The target is a protein annotated as a glyoxalase, and the binder is a nanobody (VHH).

Target sequence: MKLTSEQVKQTVNQLGAQVLPDEHPAMPQLNSMFGEHTFFVDEMGLKVLEPTASPGADRQSGEVVSLADWGDSDLTRLMAHEPEPTGVIVVFEHVRH

Starting nanobody: QVQLVESGGGLVQAGGSLRLSCAASGSFLLIVIMGWYRQAPGKQRELVAVIKLFGSTKYADSVEGRSTISSDNAKNTVYLQLSSLKPEDTAVYYCNAKLLGETDISSTDDYWGQGTQVTVSS

Folding the sequences together gives this model.
């Protein structure tokens, strides 16, 4: 799913990931392949958040879905695979601004 | 166009300490690893320390226990603190950064600094 700036911040804080900026040259291809998403890179690989399967689902939480894994410990290559739910849930806290 | 700028090298007495800095600049910097390598005359370039900008670190055995690698992600900058310096630490120290590929995200690209000389005298 596409995340708000606040959701991105909370996701980065909870996962220790880097977000791909919306202007990144690869974003058109990624969105074409996987639909409109906010993409993250962490030590395990390329990831997105998808809505949880809860009845009446809102944007209060997302499940981490893996799209590619690093092929080595030196992070030289991402190895794409079929989308794989990780079971890791990111819960967005309400923040009054 | 990614550039790495190293600083902090120089001449130091044995037993002393040194802090190396490396700042990355450019567009769309998606750095996944930064680190330091060194090359002494007549030797192959060797790992000193790396930090994955997701948290984990790795050190060469020769510097473990007397070195600390850290990062300031807001500045795309990595630091190497070396202490208890020995004459065998004399080398050119190179910054390395691995970035997610700009046009092919399935691979990373390596960038290297020009190197900074560290000389440890007895």

The target's site combines helix, strand and loop surfaces, including the stretches Gln18 to Leu30, Val41 to Glu43 and Trp70 to Leu78. Numbering is sequential along each chain, with no antibody scheme. All structures and outcomes here come from a model and have not been checked by experiment. Each candidate mutates the reference, the best nanobody so far, and is compared with it.

## Candidate 1

What does K52W, in CDR2, do to the starting design?

Prediction: It is strongly disfavored by the calculation. Binder Lys52 hydrogen-bonds to the backbone of target Ser73 and lies against Leu75. With tryptophan, the nanobody cannot be placed reliably, perhaps because the rigid ring cannot follow lysine's slender reach.

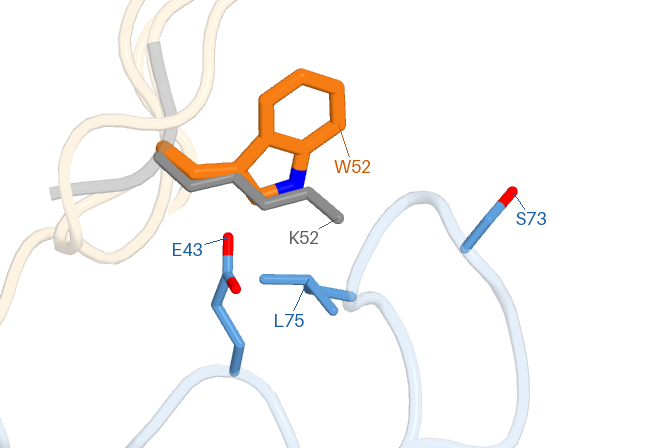
K52W near target Glu43, Ser73 and Leu75, with the old side chain gray, the new one orange and target residues blue. Dashes in these pictures mark polar contacts in a single prediction; the text goes by what most predictions agree on, which may be fewer bonds.

## Candidate 2

How does S106I, in CDR3, fare?

Prediction: The calculation is essentially indifferent, so serine stays. Both residues form a backbone-to-backbone hydrogen bond with target Leu78. Isoleucine adds contact with target Arg77 and Leu78 to no evident benefit, suggesting that the main chain matters most here.

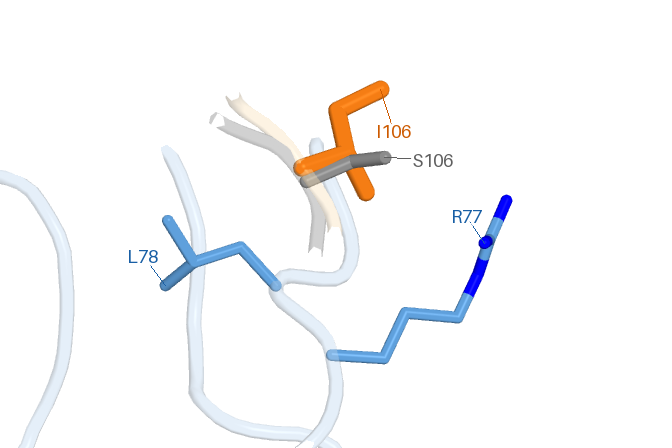
S106I beside target Arg77 and Leu78.

## Candidate 3

What follows from S56G in CDR2 with L100A in CDR3?

Prediction: The pair is strongly disfavored. In the reference, binder Ser56 grazes target Glu43 and binder Leu100 rests against target Leu20. The variant has no dependable pose; lost hydrophobic contact or a looser CDR2 could be responsible.

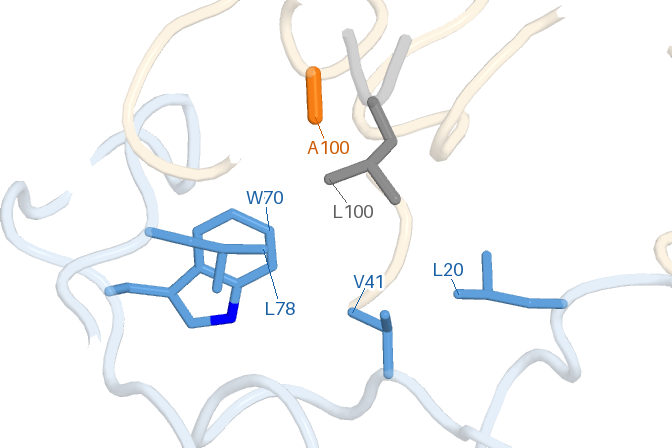
L100A with target Leu20, Val41, Trp70 and Leu78.

## Candidate 4

Does combining F28T in CDR1 with K98H in CDR3 help?

Prediction: The calculation disfavors it. Binder Phe28 covers target Glu23, His24 and Pro25, while binder Lys98 only brushes target Asp74 to Thr76. The variant's placement is uncertain, and neither mutation can be blamed alone.

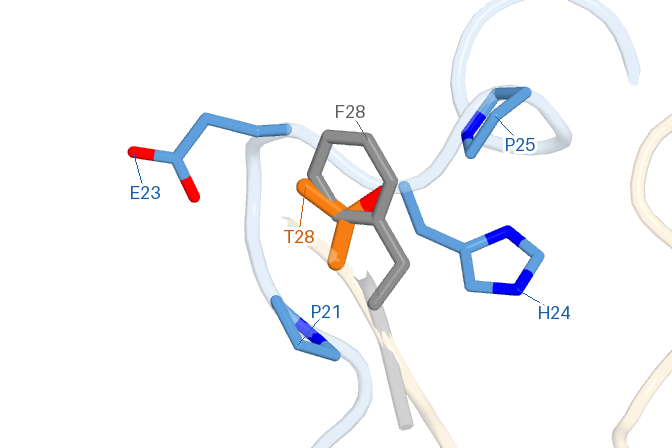
F28T near target Pro21, Glu23, His24 and Pro25.

## Candidate 5

What about S56F together with S106D?

Prediction: This combination is heavily disfavored, and no reliable complex emerges. A ring replaces the small serine near target Glu43, and a negative charge arrives beside target Leu78. Crowding or the cost of burying that charge may contribute.

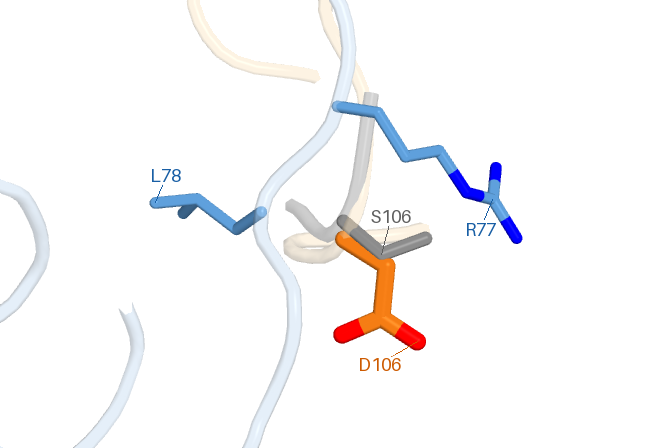
S106D beside target Arg77 and Leu78.

## Candidate 6

How do L30F and I33R, both in CDR1, compare with the reference?

Prediction: They are favored by the calculation and enter the reference. Binder Phe30 keeps leucine's contacts with target Gln18 and Leu20 and extends to Val19, Pro21 and Val41, a largely nonpolar patch suited to a ring. Binder Arg33 trades isoleucine's packing against target Asp74 and Leu75 for a salt bridge to Asp74. Either or both may drive the gain.

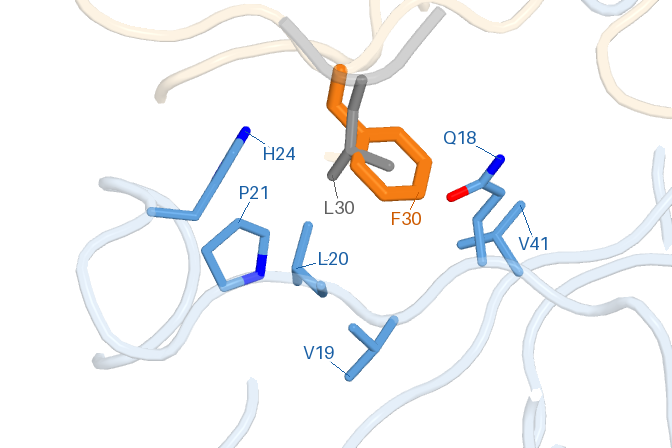
L30F among target Gln18, Val19, Leu20, Pro21, His24 and Val41.

## Candidate 7

What happens with R33N?

Prediction: The calculation disfavors the change. The salt bridge to target Asp74 gives way to a hydrogen bond with its backbone, and binder Lys52 loses a salt bridge to target Glu43. A short, neutral amide seems a poor substitute for arginine's reach and charge.

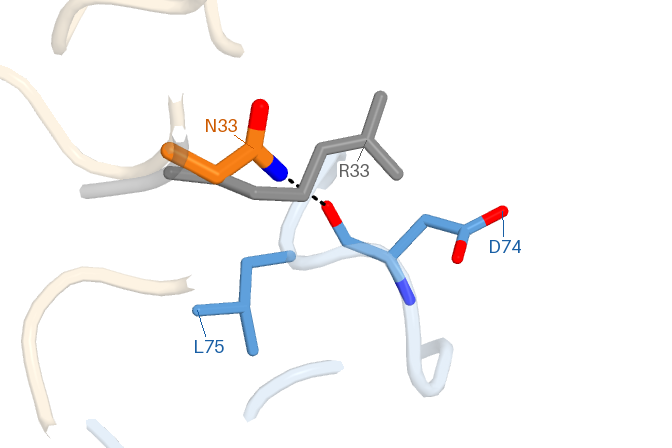
R33N beside target Asp74 and Leu75.

## Candidate 8

Does D104N, in CDR3, matter?

Prediction: It is neither favored nor disfavored, and aspartate stays. Both side chains merely skim target Gln29, so the charge probably matters little. The bridge from binder Lys52 to target Glu43 disappears here too, without evident cost.

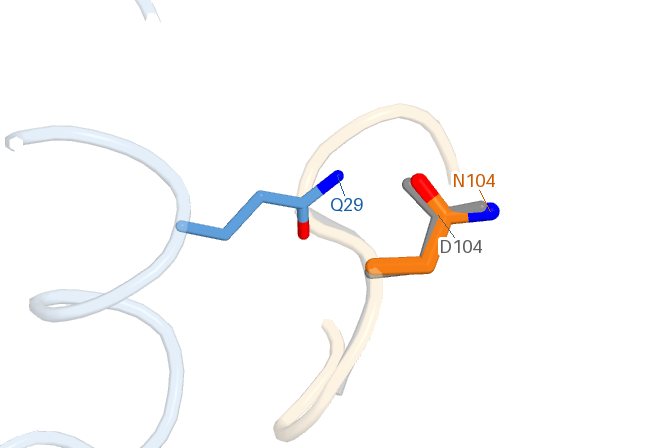
D104N near target Gln29.

## Candidate 9

What is the effect of adding a hydroxyl through F54Y, in CDR2?

Prediction: It is strongly disfavored. Binder Phe54 nestles against target Gly16 to Gln18 and Val41 to Glu43. Tyrosine adds hydrogen bonds to the backbones of target Gly16, Ala17 and Val41 but stops packing against Val41. The contacts do not explain so large a drop, though burying a hydroxyl may cost more than its bonds repay.

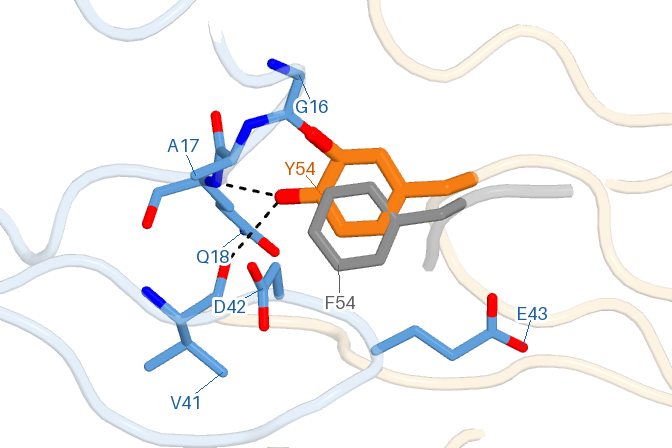
F54Y between target Gly16 to Gln18 and Val41 to Glu43.

## Candidate 10

How does R33M fare alongside L100V?

Prediction: The calculation strongly disfavors the pair. Binder Met33 touches target Asp74 and Leu75 but cannot form the salt bridge. Binder Leu100 lightly meets target Leu20, His24, Trp70 and Leu78, whereas valine only grazes His24. The lost charge fits the R33N result, but the shorter valine may also hurt.

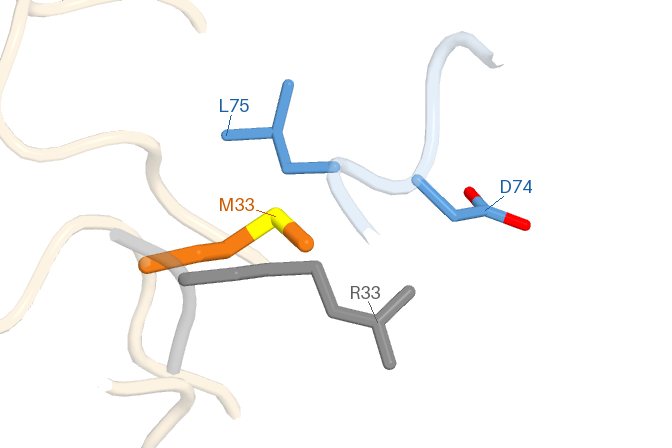
R33M beside target Asp74 and Leu75.

## Candidate 11

What results from F30S with S106P?

Prediction: This candidate is sharply disfavored, with no trustworthy pose. Serine removes the ring covering the patch around target Leu20. Proline lacks an amide hydrogen and restricts the main chain, which could disturb the backbone pairing with target Leu78. Their effects cannot be separated.

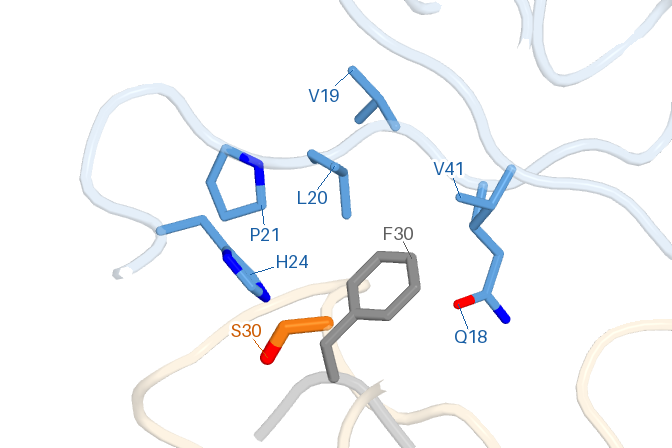
F30S among target Gln18 to Pro21, His24 and Val41.

## Candidate 12

What does G55R do in CDR2?

Prediction: The calculation favors it, and it joins the reference. Binder Gly55 has no consistent contact, whereas arginine lies against target Gly16. Binder Leu53 gains a backbone hydrogen bond to target Gln18 and contact with Asp42, while binder Phe54 leaves target Val41 to Glu43. The benefit may therefore come from a rearranged loop as much as from arginine's own contact.

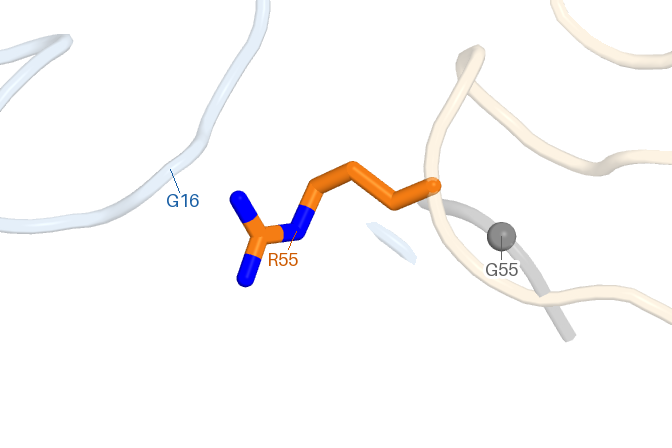
G55R beside target Gly16.

## Candidate 13

What comes of F28V combined with I105F?

Prediction: The pair is favored and becomes the new reference. Binder Val28 gives up the ring's contacts with target Glu23 to Pro25, though binder Leu29 now meets Pro25. Binder Ile105 touches target Ala26 and Leu30; phenylalanine instead reaches Gln29, Leu30, Met33, Phe34, Leu46 and Leu78, with a backbone hydrogen bond to Gln29. Filling this hydrophobic pocket plausibly explains the gain, but neither mutation is tested alone.

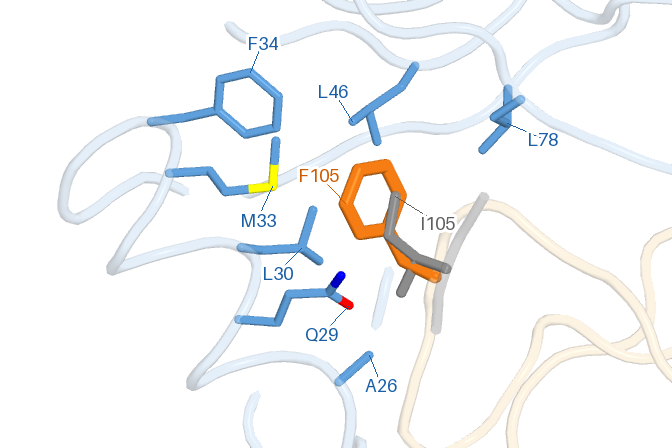
I105F among target Ala26, Gln29, Leu30, Met33, Phe34, Leu46 and Leu78.

## Candidate 14

How is R55G with K98V judged?

Prediction: It is strongly disfavored by the calculation. Binder Gly55 loses target Gly16, and binder Val98 loses lysine's faint contact with target Asp74 to Thr76. Binder Leu53's bond to target Gln18 and binder Arg33's salt bridge also vanish. Reversing G55R probably costs something, and Lys98 may help support the contacts around target Asp74.

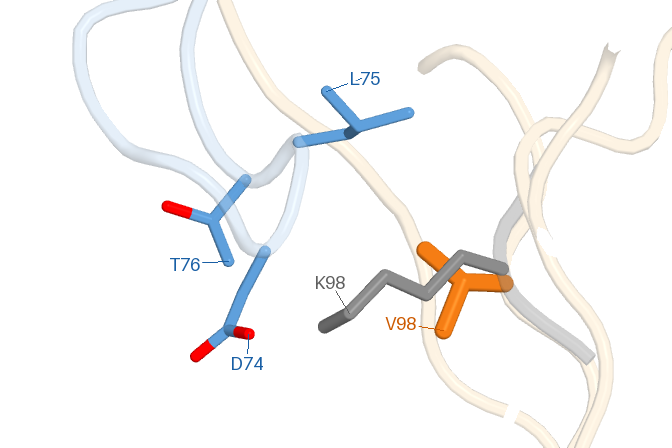
K98V near target Asp74, Leu75 and Thr76.

## Candidate 15

What does M34A, in CDR1, change?

Prediction: The calculation heavily disfavors it and cannot settle on a pose. Binder Met34 makes no lasting target contact, so the interface offers no explanation. This position usually points into a nanobody's core, where alanine could leave a cavity beneath CDR1.

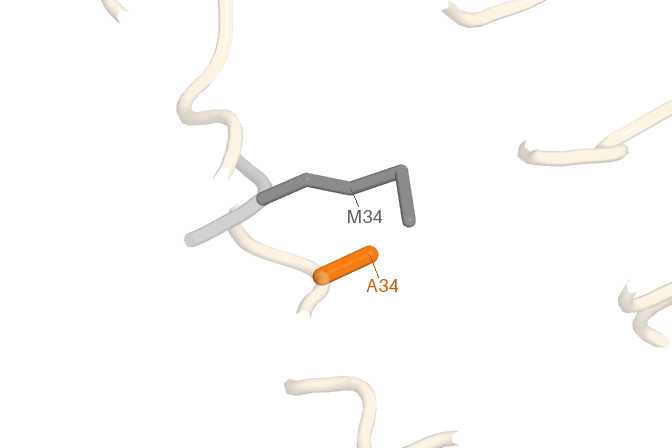
M34A, with no target residue close enough to be drawn.

## Candidate 16

What happens when S56G accompanies F105K?

Prediction: The pair is strongly disfavored, and its placement is unreliable. Glycine removes the hydroxyl of binder Ser56, a residue now hydrogen-bonded to target Glu43. Lysine brings a charge to the position that fills the hydrophobic pocket by target Met33 and Phe34. Either change could be costly.

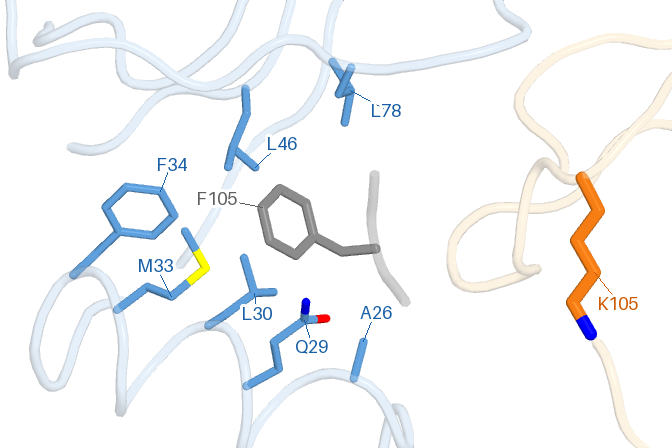
F105K, with the variant laid onto the earlier design's pose, among target Leu30, Met33, Phe34, Leu46 and Leu78.

## What the target wants

The best design overall is candidate 13, carrying F28V, L30F, I33R, G55R and I105F. The calculation favors it strongly over the start and models its interface with confidence.

Final nanobody: QVQLVESGGGLVQAGGSLRLSCAASGSVLFIVRMGWYRQAPGKQRELVAVIKLFRSTKYADSVEGRSTISSDNAKNTVYLQLSSLKPEDTAVYYCNAKLLGETDFSSTDDYWGQGTQVTVSS

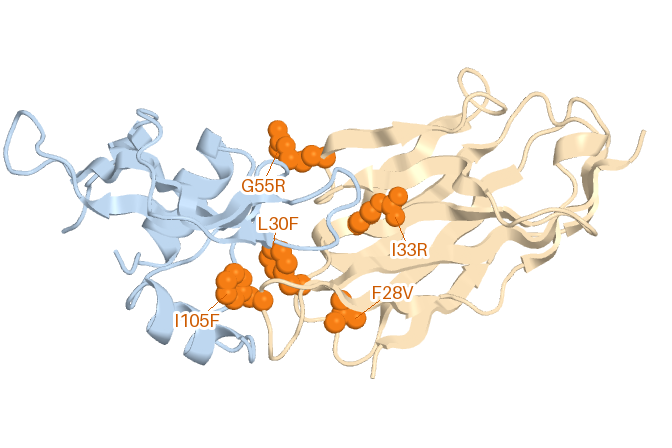
The final complex, with the target pale blue, the binder pale orange and side chains that differ from the start as orange spheres.

The predictions favor aromatic rings at binder position 30, over target Leu20, Pro21 and Val41, and at 105, in the pocket lined by target Leu30, Met33, Phe34, Leu46 and Leu78, although each arrives with a second mutation. They also favor positive side chains facing the target's acids: binder Arg33 at Asp74 and binder Lys52 at Glu43. Arginine is preferred to glycine at binder position 55.

In the modelled complex, binder Leu53 sits by target Gln18 and Val41, binder Val32 by target Trp70 and Leu75, and binder Leu100 by target Leu20. Binder Ser106 and Thr108 pair with the backbones of target Leu78 and Thr76. Binder positions 104 and 106 tolerate asparagine and isoleucine, respectively.

The predictions argue against tryptophan at binder position 52, tyrosine at 54, an uncharged residue at 33 and alanine at 34. Evidence from paired mutations also suggests keeping Ser56 and Lys98 and avoiding smaller residues at 30 or 100, lysine at 105, and proline or aspartate at 106.